The target is a DivIVA domain-containing protein from Actinomadura, possibly one domain of it: MISQRLGPERVARLRAFESGSPPPFRIKMRGYDRLQVENYLRGIAELVGAENPVLEPAAFDIVIRGYDIKQVDAFLAPLRLPRN

The starting binder is an antibody Fv: VH: QVQLVESGGGVVRPGRSLRLSCAASGFTFRVYSMNWVRQAPGKGLEWVAYIRSDGSKKYYRDSVKGRFTISRDDSKNTLYLQMNSLRTEDTAVYYCARSGLILRGGRVRDYGMDVWGLGTTVTVSS VL: DIVMTQSPLSLSVTPGEPASISCRSSQSLVDSDGYSYLDWYLQKPGHSPQLLIYLASKRASGVPDRFSGSGSGTEYTLKISRVEAEDVGVYYCMQSLQYPLTFGQGTKLEIK

Computed backbone of the complex, before any changes:
Amino acid sequence: MISQRLGPERVARLRAFESGSPPPFRIKMRGYDRLQVENYLRGIAELVGAENPVLEPAAFDIVIRGYDIKQVDAFLAPLRLPRN
Amino acid sequence: QVQLVESGGGVVRPGRSLRLSCAASGFTFRVYSMNWVRQAPGKGLEWVAYIRSDGSKKYYRDSVKGRFTISRDDSKNTLYLQMNSLRTEDTAVYYCARSGLILRGGRVRDYGMDVWGLGTTVTVSS
Amino acid sequence: DIVMTQSPLSLSVTPGEPASISCRSSQSLVDSDGYSYLDWYLQKPGHSPQLLIYLASKRASGVPDRFSGSGSGTEYTLKISRVEAEDVGVYYCMQSLQYPLTFGQGTKLEIK
């Protein structure tokens, strides 16, 4: 379950984003493309109830005035489980 | 346990109707797109119909279009296939199947059919 | 409709030996995202189908690593590195690029 991997706090932030709140990331002079990050978050939010979805590793372009790379990576880290 | 159980099959004469049900358990039904796939006796697999998770898209194979209606009731975790104007060619085991979900490029897409039911038999004969 | 053609339609294999099944589509199964929308399924005798391979080369959960898929465009191959008795059944390819979804004719695998 995606929801179990993320935990309740991250799930709540995804719910807030679906309801129109901005993502909880700072904007930096160099950061991840905001639309790409937001689309990925919408996809994750849609999949919160899914049993075992396939998640392609996130890949975001680095752009001027994008989301803080460290904050986005930290938010998504629970979804990047070690491979065997 | 993730499980799909079909019901509602039977023996009917041509021109009659049947309604198949597929009861889902062990997963969050409303997030998955669903399919019906059939297999005539001694034959291969044949895709029949699809319904998107939100119900906004439905697709049918041409031979059943206008006669069959796929639907879902998320409150009951149940997929349906209404089969009208049945023909002998519709004789088959009918499986319900769950589409797998993949997140790629920020978009949720269906991939394959990762969970299948046990099947229910429909026999259309005069 | 996309026509899927499998070969061979029947295959008899000595246990422990490799097996290979081909699937050809009437048009490319590669989408604009670069993925090949081709699955492989196994239907064991008396059972429902089960997913083996999706997106041409990715193994479904719980599928042994002796199963591998390859190919792109219109030509795809399922390989079993060492056939076991439990691998008996009918193998189907299916394209998931566009509706209607279409299966190959099936390849029956038997043990010699």

The site comprises a helical stretch of the target, Asn39 to Leu47, and the following loop, Gly49 to Glu56. Heavy CDR-H3 lies against both, while heavy CDR-H1 and the light chain meet the loop. Numbering is sequential along each chain. All structures and binding effects here are computed, not measured in a laboratory.

Trial 1. Heavy Thr28 rests against target Gly49 and hydrogen-bonds to its backbone. Good or bad for binding: heavy Thr28Asn?

Result: Neither, by prediction, and the starting design remains the running best. Asparagine only grazes target Gly49, suggesting that the hydrogen bond contributes little.

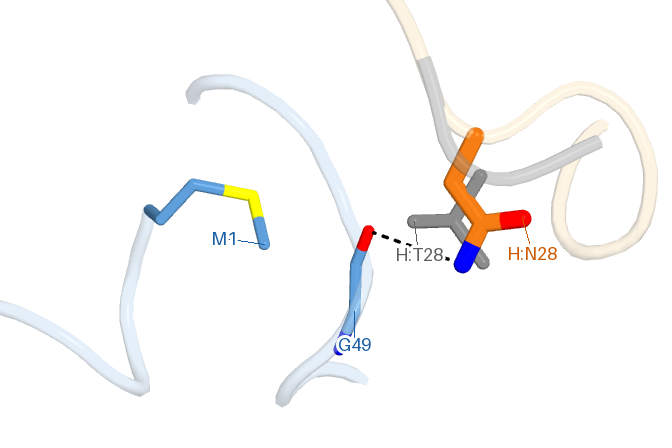
Heavy Thr28Asn, with the old side chain gray, the new one orange, and target Met1 and Gly49 blue. In every panel, a dashed line is a polar contact in that particular model; only those that persist from model to model count as bonds in the text.

Trial 2. Heavy Leu101 touches target Leu47 and bonds backbone to backbone with target Val54. Does heavy Leu101Gly make the binder less sticky?

Result: Yes, much less sticky in the prediction, with no reliable bound arrangement. Glycine removes the hydrophobic side chain and probably loosens the loop.

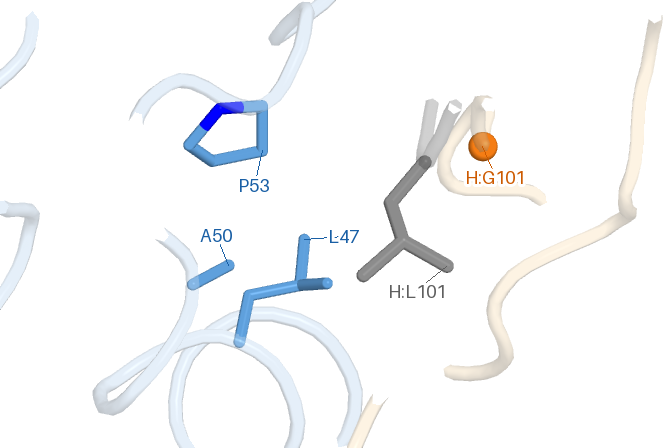
Heavy Leu101Gly, laid onto the earlier pose, with target Leu47, Ala50 and Pro53.

Trial 3. What happens to binding when heavy Leu101Phe replaces that same leucine against target Leu47?

Result: Predicted binding deteriorates sharply, and no dependable complex emerges. Hydrophobicity alone seems insufficient, as a rigid ring may not fit where leucine does.

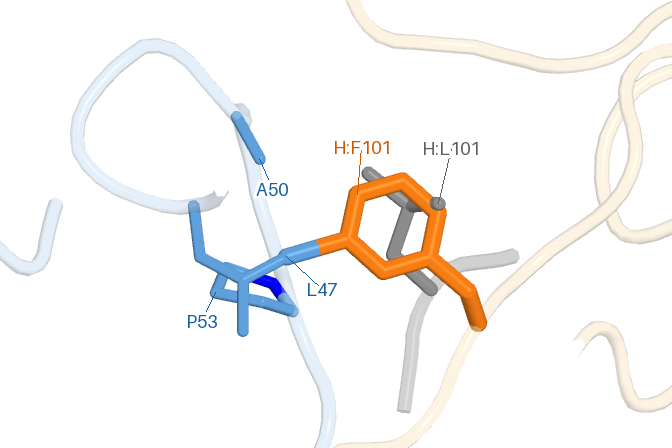
Heavy Leu101Phe with target Leu47, Ala50 and Pro53.

Trial 4. Heavy Val31 touches target Ala50, and heavy Val108 lies against target Gly43, Glu46 and Leu47. How does binding shift, if at all, with heavy Val31Ser + Val108Leu?

Result: Computed binding shifts far downward, leaving the binder's placement uncertain. Serine may give up nonpolar contact, or leucine may crowd the helix; their effects cannot be separated.

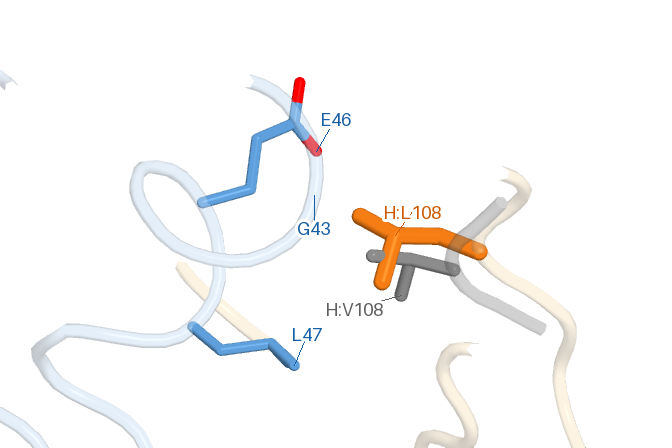
Heavy Val108Leu with target Gly43, Glu46 and Leu47.

Trial 5. Heavy Val108 sits on the target helix, while heavy Met113, also in CDR-H3, has no steady target contact. Does heavy Val108Ile + Met113Leu give the target a stronger partner than the running best?

Result: No, a weaker one is predicted, without a settled pose. Isoleucine's extra carbon may fit poorly, or replacing methionine may disturb the loop's base.

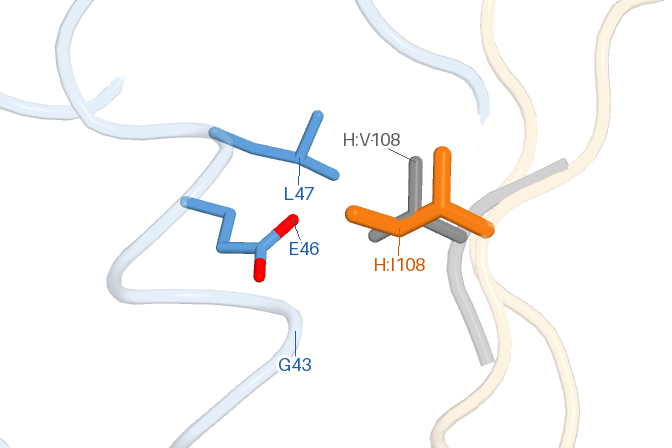
Heavy Val108Ile with target Gly43, Glu46 and Leu47.

Trial 6. Heavy Arg98 forms a salt bridge with target Glu51. Heavy Leu103 nestles among target Tyr40, Gly43, Ile44 and Leu55, its backbone bonding to those of target Val54 and Glu56. Should heavy Arg98Lys + Leu103His leave binding intact, or change it?

Result: Change it, much for the worse, in a prediction that cannot place the binder reliably. Polar histidine probably suits the hydrophobic patch poorly, and the shorter lysine may also weaken the salt bridge.

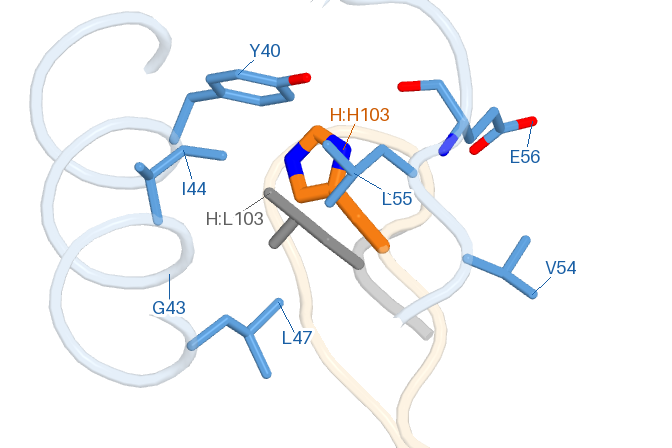
Heavy Leu103His, laid onto the earlier pose, with target Tyr40, Gly43, Ile44 and Leu55.

Trial 7. Heavy Tyr32 touches target Ala50 and hydrogen-bonds to the backbone of target Glu51. Good or bad for binding: heavy Tyr32Ile?

Result: Bad, as modelled, and the pose becomes doubtful. Isoleucine lacks both the ring and the hydroxyl, either of which may help hold the target loop.

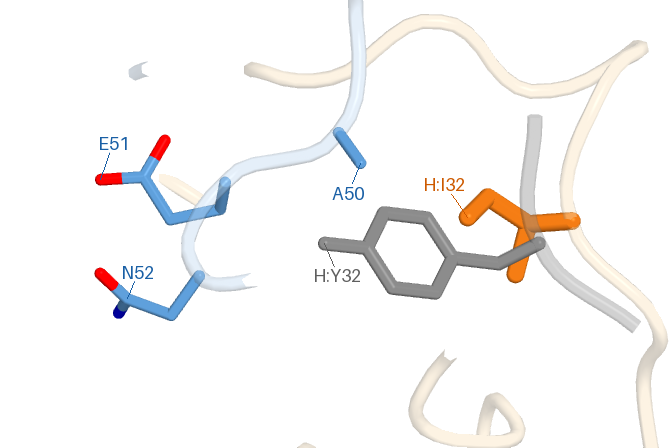
Heavy Tyr32Ile with target Ala50, Glu51 and Asn52.

Trial 8. Heavy Val31 meets target Ala50, while light Lys58 in CDR-L2 makes no lasting target contact. Does heavy Val31Leu + light Lys58Arg make the binder less sticky?

Result: No, it is predicted to be stickier and becomes the running best. Leucine covers target Gly49 as well as Ala50, arginine forms a salt bridge with target Glu56, and heavy Phe27 now touches target Glu51. Longer reach plausibly helps at either mutated position, though neither can be credited alone.

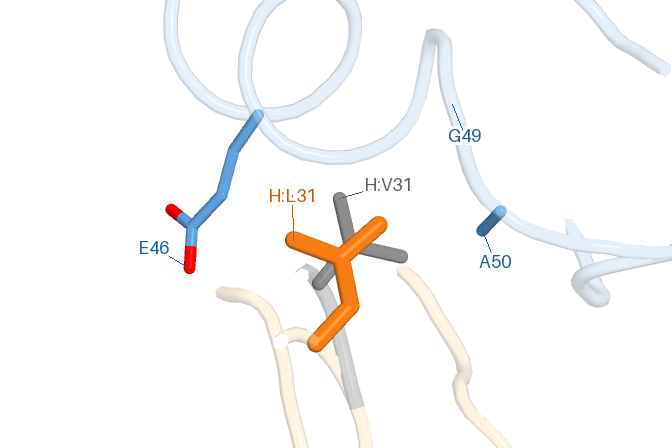
Heavy Val31Leu with target Glu46, Gly49 and Ala50.

Trial 9. Heavy Thr28 bonds to the backbone of target Gly49, and heavy Leu103 occupies the patch around target Ile44. What happens to binding with heavy Thr28Tyr + Leu103Ile?

Result: Binding is expected to deteriorate greatly, with no trustworthy pose. Isoleucine branches nearer the backbone and may fit the patch badly, although tyrosine's bulk could also be responsible.

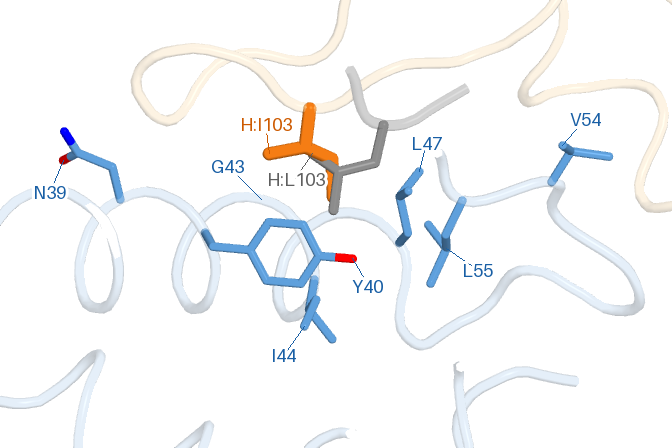
Heavy Leu103Ile with target Tyr40, Gly43, Ile44 and Leu55.

Trial 10. Heavy Leu101 leans on target Leu47, and heavy Tyr111 on target Val54. How does binding shift, if at all, with heavy Leu101Gln + Tyr111Ser?

Result: Modelled binding shifts steeply downward, and the complex is ill defined. These polar replacements probably cover the target's hydrophobic side chains poorly.

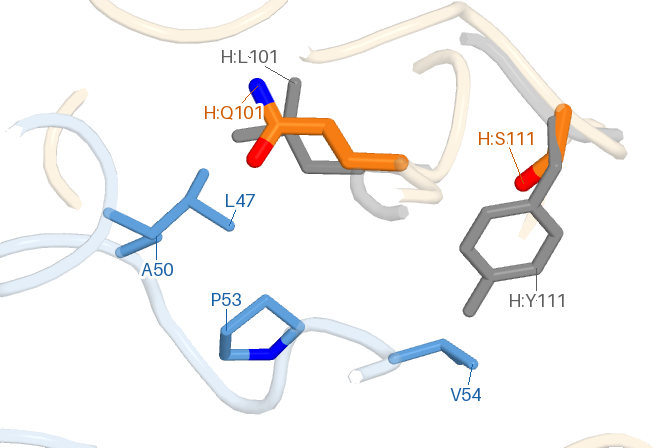
Heavy Leu101Gln + Tyr111Ser, laid onto the earlier pose, with target Leu47 and Val54.

Trial 11. Heavy Leu101 and Val108 both touch target Leu47. Does heavy Leu101Arg + Val108Leu give the target a stronger partner than the running best?

Result: No, a far weaker one by prediction, with no convincing placement. A charge beside a hydrophobic residue may be costly, as may extra bulk against the helix.

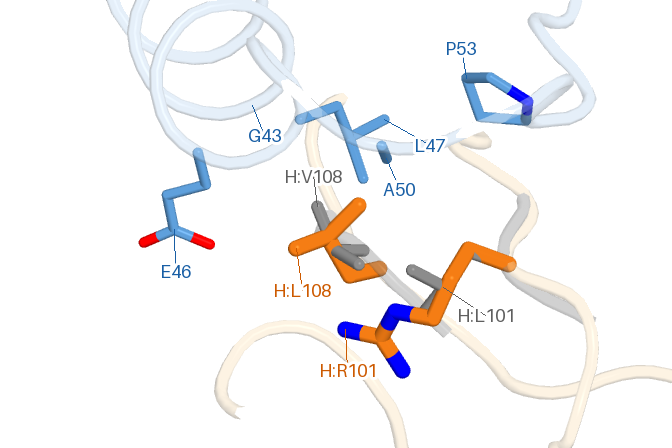
Heavy Leu101Arg + Val108Leu with target Gly43, Glu46 and Leu47.

Trial 12. Light Ala60 in CDR-L2 has no steady target contact. Should light Ala60Asp leave binding intact, or change it?

Result: Predicted binding is left about intact, and the running best stands. Aspartate does not engage the target either, which probably explains the tolerance.

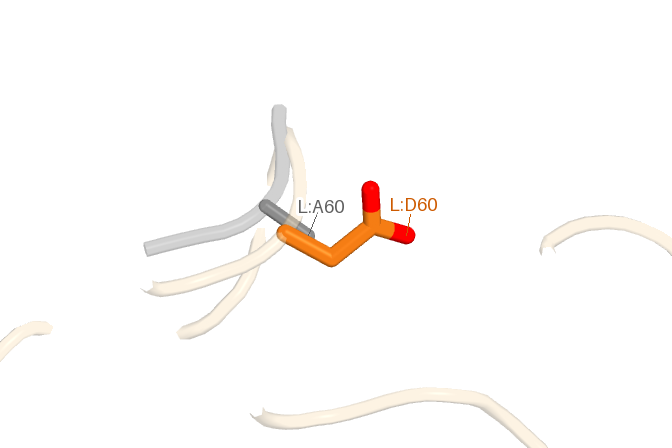
Light Ala60Asp, with no target residue close enough to draw.

Trial 13. Heavy Arg104 lies against target Glu56, which also forms a salt bridge with light Arg58. Good or bad for binding: heavy Arg104His + light Arg58Tyr?

Result: Bad, as computed. Histidine touches and hydrogen-bonds to target Glu56, but the new tyrosine makes no steady contact, and light Tyr35 loses its hydrogen bond to that glutamate. Losing positive charge around the carboxylate is a likely cause.

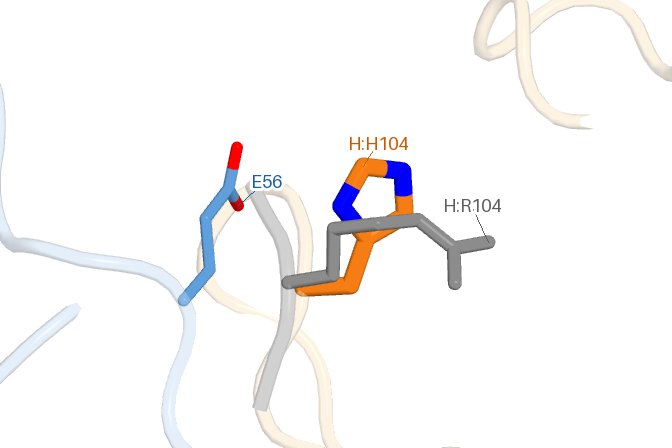
Heavy Arg104His with target Glu56.

Trial 14. Heavy Leu103 contacts target Tyr40, Gly43, Ile44 and Leu55. Does heavy Leu103Val make the binder less sticky?

Result: Yes, far less sticky by prediction, and no firm pose remains. This isolated mutation, consistent with the histidine and isoleucine variants, suggests that the patch needs leucine's particular length and shape.

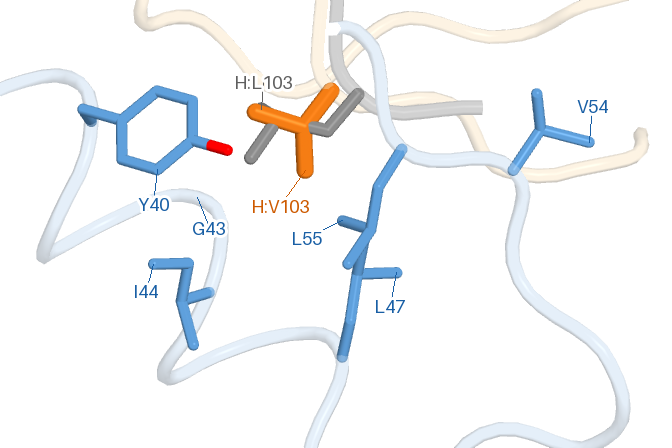
Heavy Leu103Val with target Tyr40, Gly43, Ile44 and Leu55.

Trial 15. Light Tyr37 in CDR-L1 makes no lasting target contact. What happens to binding with light Tyr37Glu?

Result: Predicted binding improves, and the mutation joins the running best. Glutamate does not engage the target itself, but nearby light Tyr35 now rests against target Glu56, so a small loop adjustment may be responsible.

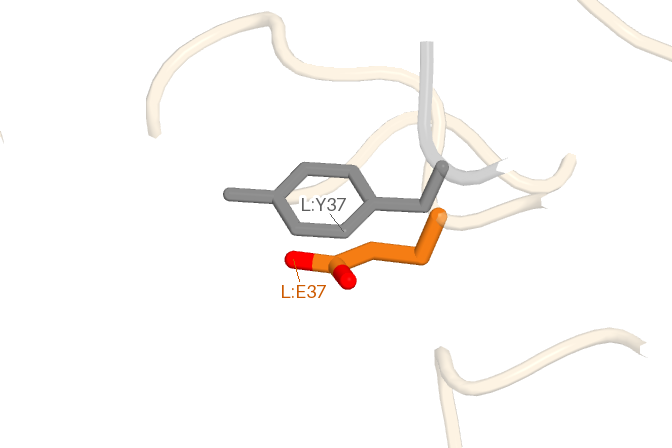
Light Tyr37Glu, with no target residue close enough to draw.

Trial 16. Neither light Ala60 nor light Leu101, in CDR-L3, steadily touches the target. How does binding shift, if at all, with light Ala60Phe + Leu101Tyr?

Result: Computed binding hardly shifts, so neither mutation is kept. Both rings apparently stay outside the interface.

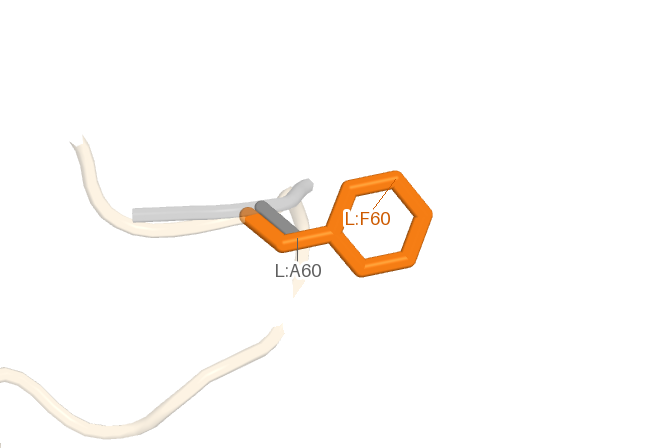
Light Ala60Phe, with no target residue close enough to draw.

Trial 17. Heavy Arg52 in CDR-H2 and heavy Ser99 in CDR-H3 lack steady target contacts. Does heavy Arg52Lys + Ser99Ala give the target a stronger partner than the running best?

Result: Yes, a stronger partner is predicted, and both mutations are kept. Neither new residue engages the target, and heavy Phe27 loses touch with target Glu51, so the contacts do not explain the gain.

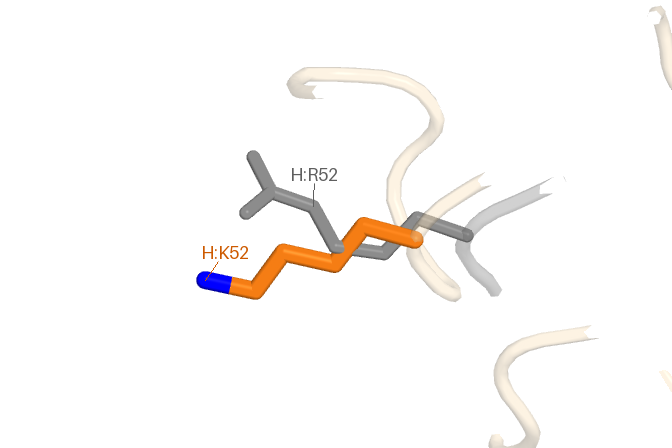
Heavy Arg52Lys, with no target residue close enough to draw.

Trial 18. Heavy Leu31 covers target Gly49 and Ala50, while heavy Tyr32 meets target Ala50 and the Glu51 backbone. Should heavy Leu31Ser + Tyr32Trp leave binding intact, or change it?

Result: Predicted binding changes greatly for the worse. Serine only brushes target Gly49 and Ala50, and tryptophan touches target Ala50 and Glu51 without tyrosine's hydrogen bond. Target Glu51 also loses its salt bridge with heavy Arg98 and its contact with heavy Val2. New hydrogen bonds, from heavy Thr28 to target Glu51 and heavy Gly105 to target Glu56, apparently cannot compensate.

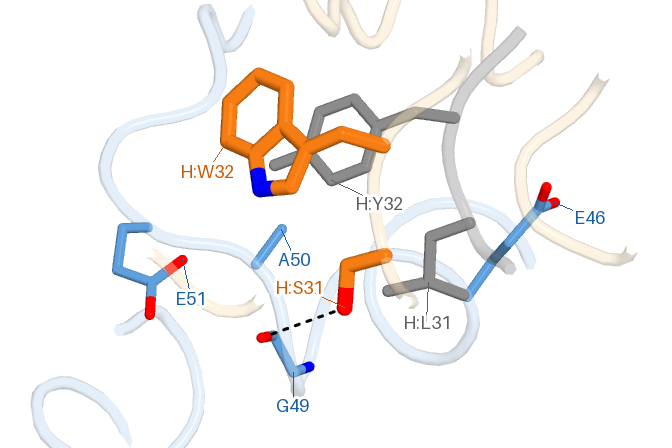
Heavy Leu31Ser + Tyr32Trp with target Gly49, Ala50 and Glu51.

The overall best design carries heavy Val31Leu + Arg52Lys + Ser99Ala and light Tyr37Glu + Lys58Arg. It is predicted to bind far better than the start, through a confidently modelled interface.

Its sequence is: VH: QVQLVESGGGVVRPGRSLRLSCAASGFTFRLYSMNWVRQAPGKGLEWVAYIKSDGSKKYYRDSVKGRFTISRDDSKNTLYLQMNSLRTEDTAVYYCARAGLILRGGRVRDYGMDVWGLGTTVTVSS VL: DIVMTQSPLSLSVTPGEPASISCRSSQSLVDSDGYSELDWYLQKPGHSPQLLIYLASRRASGVPDRFSGSGSGTEYTLKISRVEAEDVGVYYCMQSLQYPLTFGQGTKLEIK

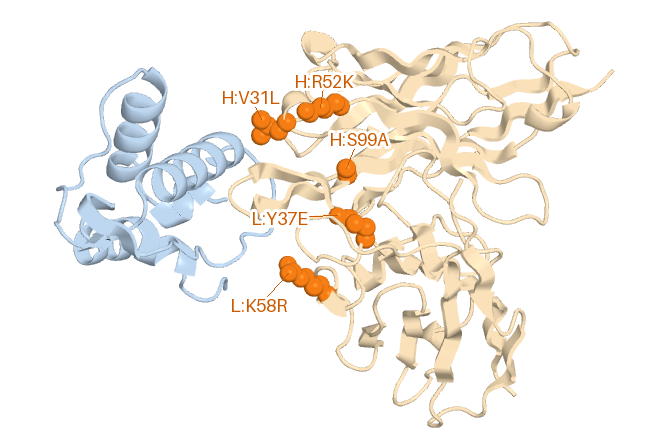
The final complex, target pale blue and binder pale orange, with side chains that differ from the start as orange spheres.

Against this target, the predictions favor a closely fitted hydrophobic CDR-H3 whose backbone pairs with target Val54 and Glu56. That means leucine at heavy 101 against target Leu47, and leucine at heavy 103 among target Tyr40, Ile44 and Leu55. Heavy Ile102 and Tyr111 cover target Val54. Compact valine seems preferred at heavy 108, though it is never mutated alone.

Around this core, they favor heavy Leu31 and Tyr32 over target Gly49 to Glu51, and positive partners for the acidic residues: heavy Arg98 for target Glu51, and light Arg58 with heavy Arg104 for target Glu56, supported by light Tyr35. Mutations outside direct contact can also help. The predictions argue against shrinking, enlarging or rebranching the core leucines, making them polar, or giving up the salt bridges.